The target is a protein from Flavobacteriales annotated as an antibiotic biosynthesis monooxygenase, and the sequence used here may represent a single domain of it.

Target sequence: MIVRIVKLMISKEKTNDFCLFFNTKKKQIEEFKGCVKVELLQDTKEPNLYFTYSHWEDEESLDNYRNSVFFKNVWNNTKLYFCGKPEAWSLNKTTSE

The starting design is a 78-residue minibinder: MLERELSEAIARHLRARGVPVDEVRATVGPLDGGGVDITVQLKNAPINEEYLAGRIRALMYATEEVLRRARERAAAAQ

The two are predicted to dock like this:
């Protein structure tokens, strides 16, 4: 299992619009093969700071999503809301337990 | 160099927040939009949704620390 976290710096005047946009896409993301969960989180102290938090069954499922036309369109729209550079982390979930 | 610093910083920040990890291996690539895309391999760490969700700040702070130091080195070299 892969845990994918994306830090998003969203312009203060666009935060409401961004949340509405994400909510229109959440179900479609969750319908991708291998997507277990997708959530949008807002930092408790920095109102501009958001995170997408997602779980994918494996690296292939995440790669297929990220290379899809759907993802590329979502990301191109998401970039319109940015006030700073994004950051992302993909964490490999070990199965030793 | 950047990847080694990031691996060490991530391990340090995770351990400080109670995540027992033996080794962290981080690799860095570009993220569309001008940012960084980091792949993190955790050796012998327990990973569950609640545990890792509570540690997002460790990843962010480790990344900020390493990138800040890299910018400071670039500025000092001018």
């Amino acid at each position: 299992m892969i845990v994918r976290i994306v830090k998003l710096m969203i312009s203060k005047e666009k935060t409401n619009d961004f949340c509405l946009f994400f909510n229109t896409k959440k179900k479609q993301i969750e319908e991708f093969k291998g997507c277990v969960k997708v959530e949008l989180l807002q930092d408790t102290k920095e109102p501009n700071l958001y995170f997408t938090y997602s779980h994918w069954e494996d690296e292939e499922s995440l790669d297929n999503y990220r290379n899809s036309v759907f993802f590329k369109n979502v990301w191109n729209n998401t970039k319109l809301y940015f006030c700073g550079k994004p950051e992302a982390w993909s964490l490999n979930k070990t199965t030793s337990e | 160099m950047l990847e080694r610093e990031l691996s060490e910083a991530i391990a340090r920040h995770l351990r400080a927040r109670g995540v027992p990890v033996d080794e962290v291996r981080a690799t860095v690539g570009p993220l569309d939009g001008g940012g960084v895309d980091i792949t993190v391999q955790l050796k012998n760490a327990p990973i569950n949704e609640e545990y890792l969700a509570g540690r997002i700040r460790a990843l962010m702070y480790a990344t900020e620390e390493v990138l800040r130091r890299a910018r400071e080195r670039a500025a000092a070299a001018q």

The site centres on the target strand running from Glu87 to Thr94, with a neighbouring sheet surface that includes Ile5 and Phe51 and a helical flank bearing Trp75 and Lys79. The binder pairs its second strand with the target's, lays its second helix over the sheet, and reaches the flank with the turn after its first strand. All structures and effects on binding described here are computed rather than measured. Each candidate is made from the running best, initially the starting design, and compared with it.

With T63V in the binder, predicted affinity for the target falls. Thr63, on the binder's second helix, both packs against the target's Trp89 and forms a hydrogen bond with it. Valine is similar in shape and keeps the packing, but has no hydroxyl. Other binder residues gain contact with Trp89, yet this apparently does not compensate for the missing bond and for packing lost elsewhere.

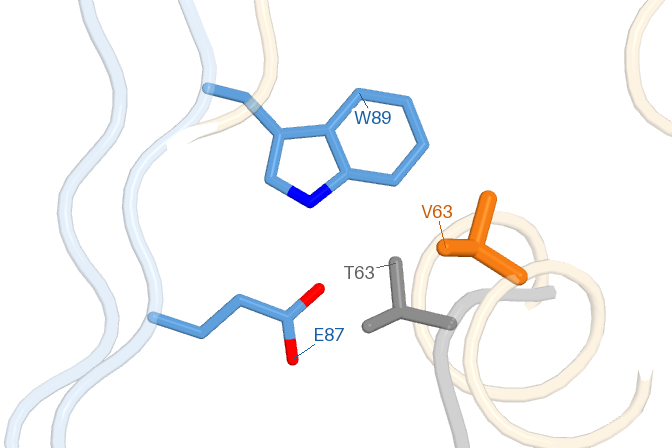
T63V beside the target's Glu87 and Trp89, with the old side chain in gray, the new one in orange and target residues in blue. The close-ups each come from a single predicted structure, whose polar contacts are dashed; a bond that most other predictions lack is treated as absent in the text.

The L31R variant is predicted to bind less strongly than the running best. Leu31, on the binder's first strand, rests against the target's Trp75, Pro86, Glu87 and Ala88. Arginine finds no stable contact, and the adjacent binder residue Asp32 loses its hold on Trp75. This largely nonpolar patch seems to suit a compact hydrophobic side chain better than a long, charged one.

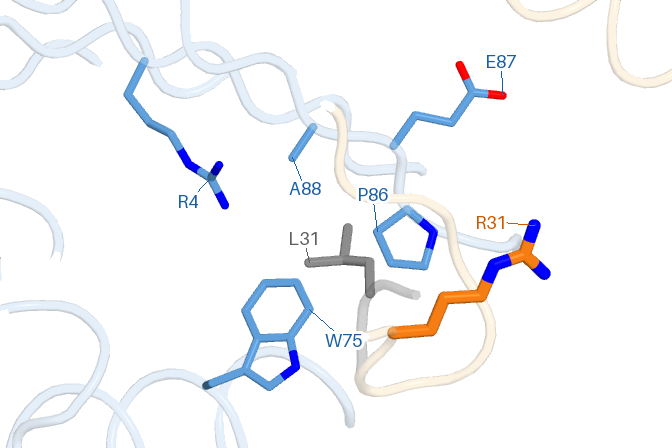
L31R with the target's Trp75, Pro86, Glu87 and Ala88.

G35K is computed to be a strongly affinity-reducing change. Gly35, on the binder's second strand, only grazes the target's Lys85 and Pro86. The variant cannot be placed on the target with confidence, so any explanation is tentative, but there may be little room for a side chain here.

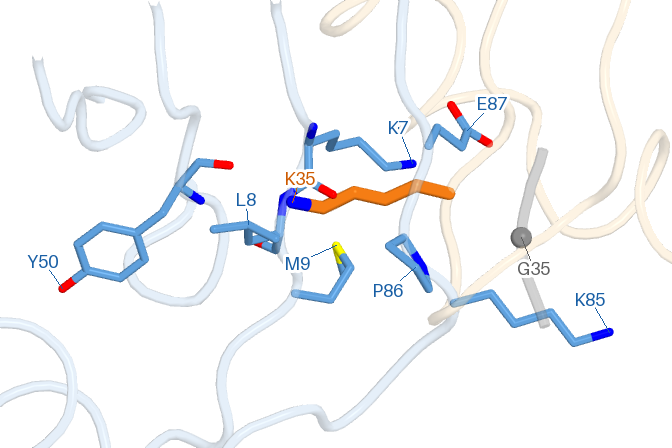
G35K laid onto the earlier design's pose, near the target's Lys85, Pro86 and Glu87.

Our calculations indicate that G35W strongly disfavors complex formation. Again no reliable binding arrangement emerges. Since an uncharged aromatic residue fares as poorly as lysine, added bulk or the loss of glycine's backbone freedom is a likelier cause than charge alone.

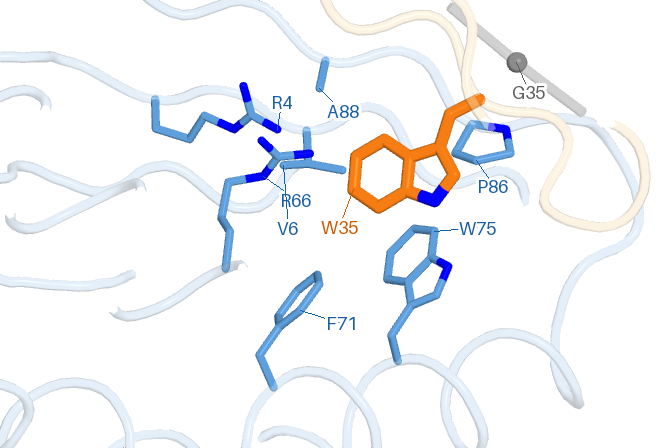
G35W with nearby target residues, including Arg4, Trp75, Pro86 and Ala88.

When introduced into the binder, T63S impairs predicted binding. Serine still touches the target's Trp89, but its hydrogen bond goes to the target's Glu87 instead. Read alongside the valine result, this suggests that threonine's hydroxyl and methyl work together, the branched shape holding the hydroxyl where it can engage Trp89.

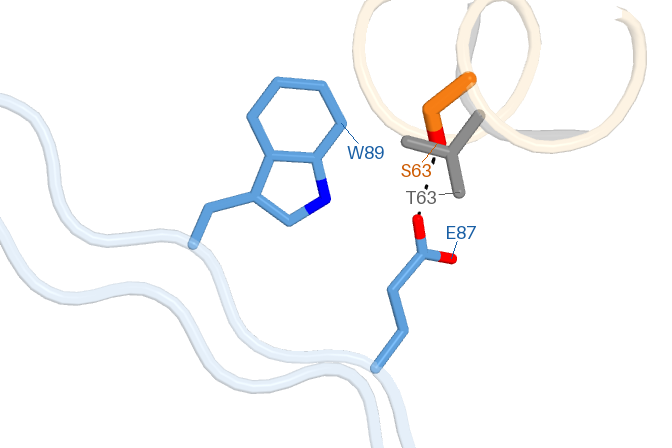
T63S beside the target's Glu87 and Trp89.

Putting V36P into the binder makes predicted affinity fall sharply. The binder's Val36 packs against the target's Glu87 and pairs, backbone to backbone, with Ala88. Proline has no amide hydrogen to donate and fits poorly within a sheet. The variant's placement is uncertain, but disrupted strand pairing is a plausible cause.

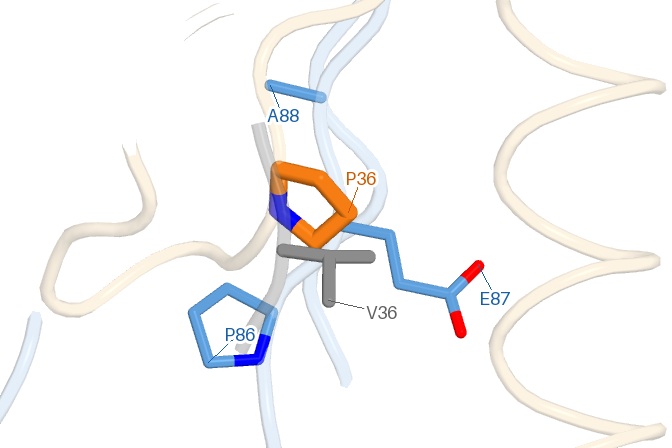
V36P laid onto the earlier design's pose, beside the target's Pro86, Glu87 and Ala88.

Assessed against the target, the L31P variant is expected to bind far less strongly than the running best. Like arginine, proline gives up all of leucine's packing, and the binder's Asp32 no longer packs on the target's Trp75 and Lys79. New polar contacts arise elsewhere, including one from the binder's Arg25 to the target's Glu59, hinting at a shifted pose. Proline may also distort the first strand, which would explain the heavier penalty.

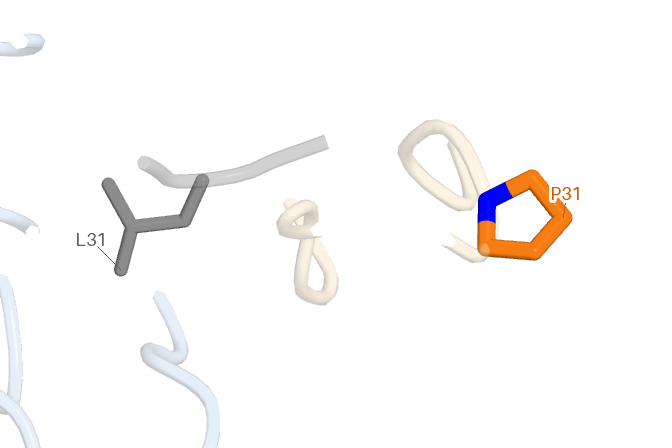
L31P, with the old binder laid onto the new pose and no target residue close enough to be drawn.

In the modelled complex, I38Y is an affinity-reducing change. The binder's Ile38 pairs through its backbone with the target's Ala88 and Ser90 and packs on Trp89. Tyrosine retains all of this and adds a hydrogen bond to the target's Glu87, but the binder's Val36 stops packing on that glutamate. The larger ring may crowd its neighbours, and an extra hydrogen bond is evidently no guarantee of a gain.

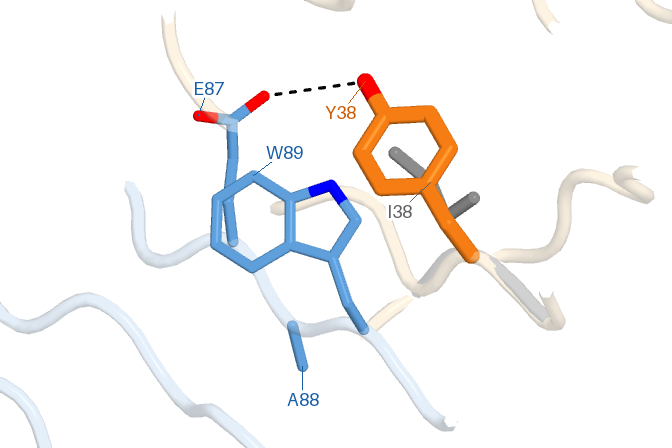
I38Y with the target's Glu87, Ala88 and Trp89.

The calculations indicate that G54P favors complex formation. Position 54 lies in the binder's second helix and has no steady contact with the target as either glycine or proline, so the contacts do not explain the result. Restricting a flexible backbone might help position the helix, although proline often disrupts helices and this remains conjecture. G54P is carried forward into the running best.

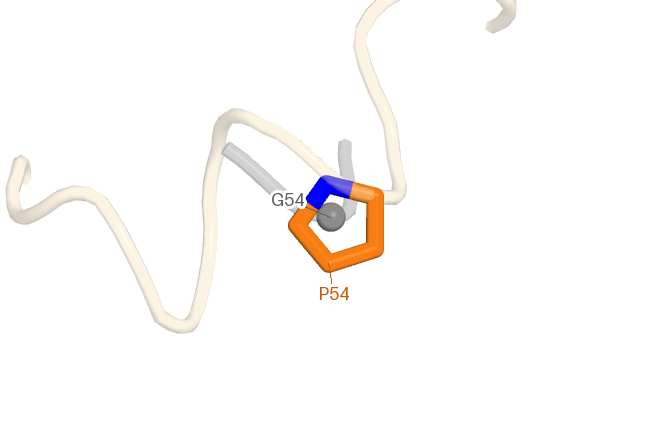
G54P, with no target residue close enough to be drawn.

Introducing N48T has essentially no effect on predicted binding. Asparagine and threonine at this binder loop position both merely brush the target's Tyr53. Exchanging one small polar residue for another at the rim changes little, and the mutation is not kept.

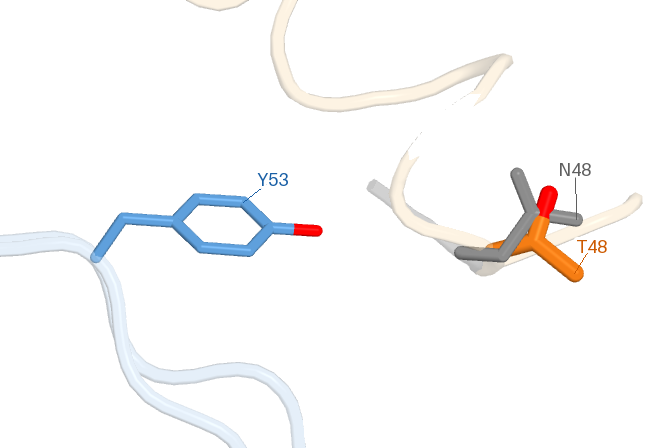
N48T near the target's Tyr53.

When V40W is put into the binder, computed affinity falls steeply. The binder's Val40 pairs with the backbone of the target's Ser90 and Asn92 and packs on Leu91. Tryptophan preserves these contacts and also reaches the target's Trp89, but the binder's Ile47, Leu52 and Ala53 lose their packing on the target's Asn92, Leu91 and Tyr53, respectively. The bulky ring probably pushes the second helix and its preceding loop out of place.

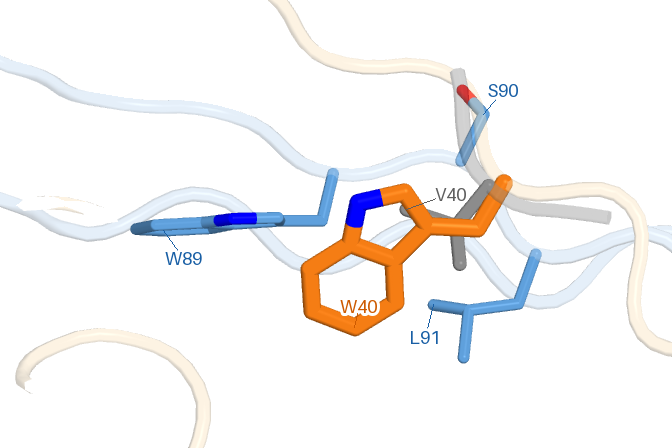
V40W with the target's Trp89, Ser90 and Leu91.

The D32K variant binds less strongly than the running best, according to the prediction. Asp32, in the binder's turn, forms a salt bridge with the target's Lys79 and packs against both it and Trp75. Lysine keeps only the backbone hydrogen bond to Trp75. Reversing the charge removes the attraction to Lys79 and likely drives the side chain away from the flank.

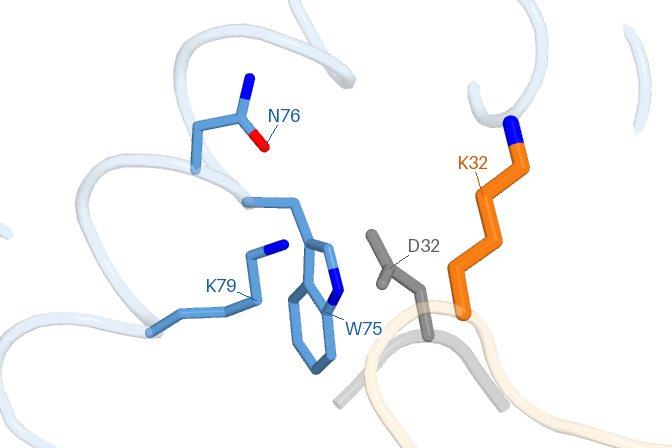
D32K with the target's Trp75, Asn76 and Lys79.

For the binder in complex with the target, R55Y is predicted to be an affinity-enhancing change. Arg55, on the binder's second helix, makes no lasting target contact, whereas tyrosine packs on the target's Leu91. The binder's Val40, Leu52 and Met60 also gain packing on the target's Trp89, Tyr53 and Phe51, respectively, while some other contacts lapse. An aromatic ring plausibly covers this hydrophobic surface better than a flexible cation does. R55Y joins G54P in the running best.

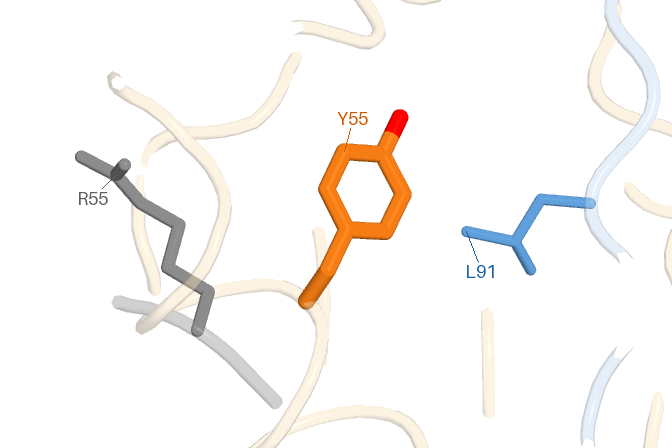
R55Y beside the target's Leu91.

Our calculations find I38A roughly neutral toward complex formation. Alanine keeps the backbone pairing with the target's Ala88 and Ser90, although both it and the binder's Thr63 lose packing on Trp89. Together with the earlier tyrosine result, this suggests that position 38 contributes mainly through its backbone and tolerates a smaller side chain more readily than a larger one. Isoleucine is retained.

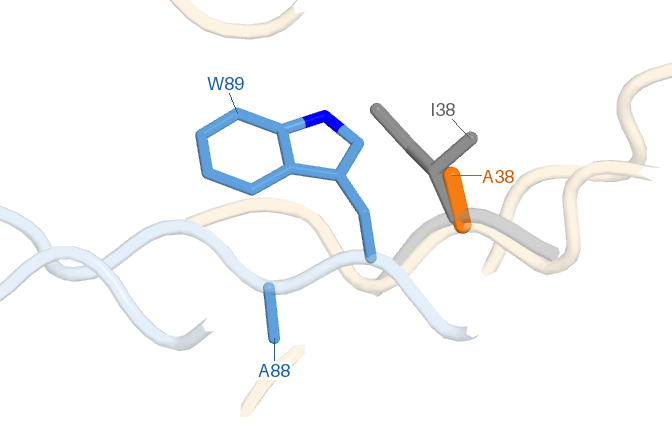
I38A with the target's Ala88 and Trp89.

Once introduced, L67R leaves predicted binding about the same. Leu67, on the binder's second helix, scarcely reaches the target's Glu87, and arginine forms a salt bridge with it. An ion pair at the edge of an interface may gain little over the hydration of its separate charges. The mutation is not adopted.

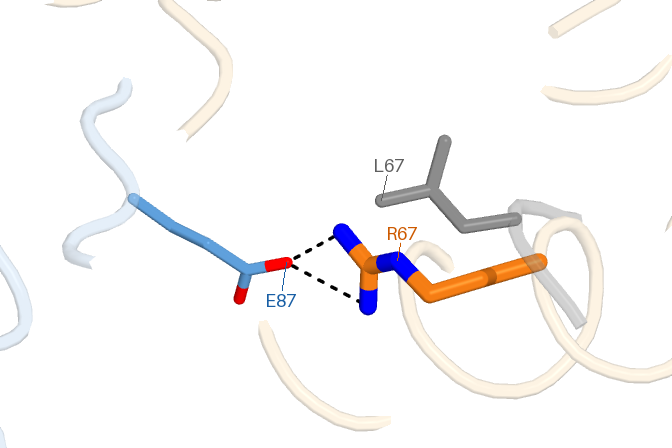
L67R beside the target's Glu87.

With E49D in the binder, predicted affinity holds. Glu49, on the binder's second helix, forms a salt bridge with the target's Lys37 and packs on Tyr53. The shorter aspartate preserves the bridge and trades the packing for a hydrogen bond to Tyr53. Either acid appears adequate, and glutamate stays.

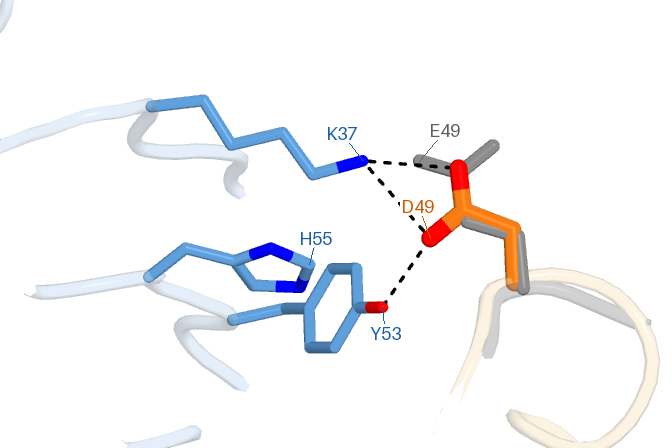
E49D with the target's Lys37, Tyr53 and His55.

The L52M variant is expected to bind about as strongly as the running best. Leu52, on the same binder helix, packs on the target's Tyr53, and methionine keeps that contact while extending to the target's Leu41. Its greater flexibility may offset the added reach, and the running best is unchanged.

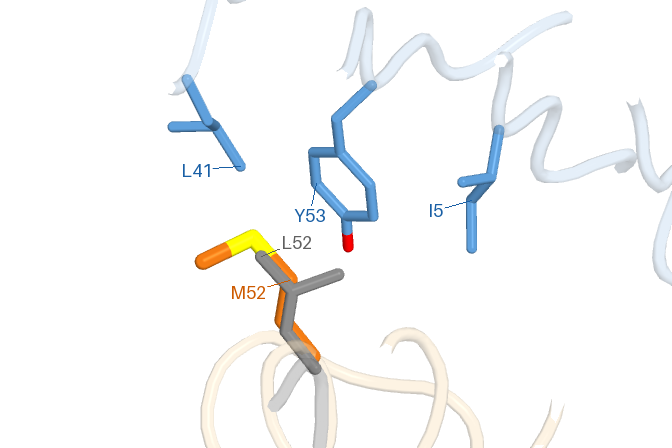
L52M with the target's Ile5, Leu41 and Tyr53.

G35L is modelled as an affinity-reducing change. Leucine packs on the target's Pro86, Glu87 and Ala88, but the binder's Leu31 loses its contacts with Trp75, Pro86 and Glu87. The two leucines appear to compete for one patch. The penalty is milder than those seen earlier with lysine and tryptophan, but all three results fit the idea that glycine leaves space the interface needs.

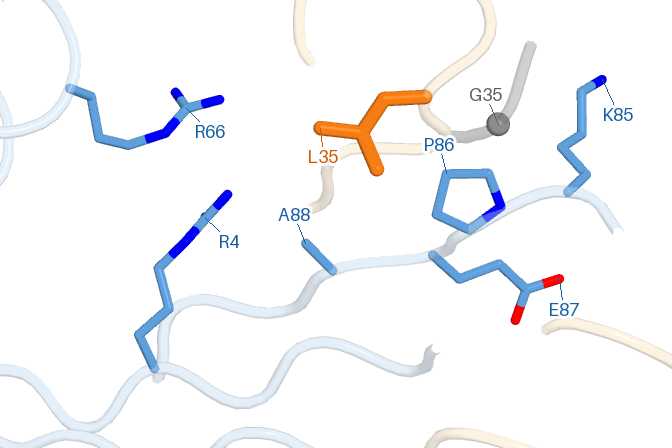
G35L with nearby target residues, including Pro86, Glu87 and Ala88.

The best design overall is therefore G54P+R55Y, which is predicted to bind far better than the starting design and has a confidently modelled interface.

Final sequence: MLERELSEAIARHLRARGVPVDEVRATVGPLDGGGVDITVQLKNAPINEEYLAPYIRALMYATEEVLRRARERAAAAQ

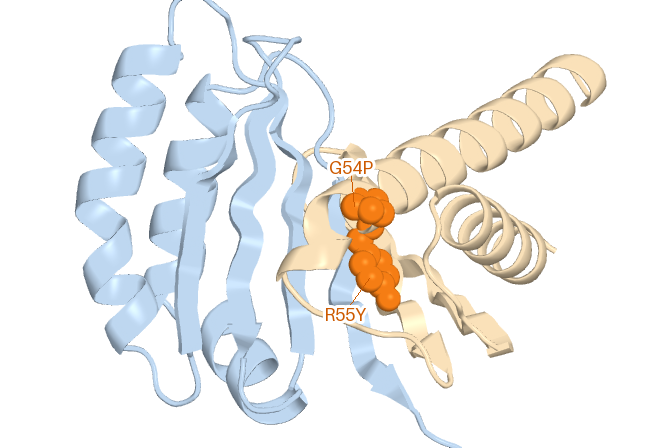
The whole final complex, with the target in pale blue, the binder in pale orange and the side chains that differ from the start as orange spheres.

Taken together, the predictions favor a binder that pairs a strand with the target from Ala88 to Thr94, through binder positions 36, 38, 40, 42 and 44. Side chains along it are best kept modest: valine at 36 and 40, isoleucine or alanine at 38, and glycine at 35. At the flank, they favor a hydrophobic Leu31 against the target's Trp75 and Pro86, and an acidic Asp32 facing the target's Lys79.

Over the sheet, the favored helix offers Tyr55 to the target's Leu91 and Thr63 to its Trp89, with leucine or methionine at 52, either acid at 49, and Pro54 contributing without direct contact. The binder's Ile56, Leu59 and Met60 complete the hydrophobic cover, while its Asp37 forms salt bridges with the target's Arg4 and Arg66, and its Arg57 with the target's Asp43, although these positions remain untested.

The predictions argue against proline at binder positions 31 and 36, positive charge at 31 and 32, large rings at 38 and 40, and filling the space beside Gly35. They favor new contacts that cover hydrophobic target surface while leaving the strand pairing and the Leu31 anchor in place.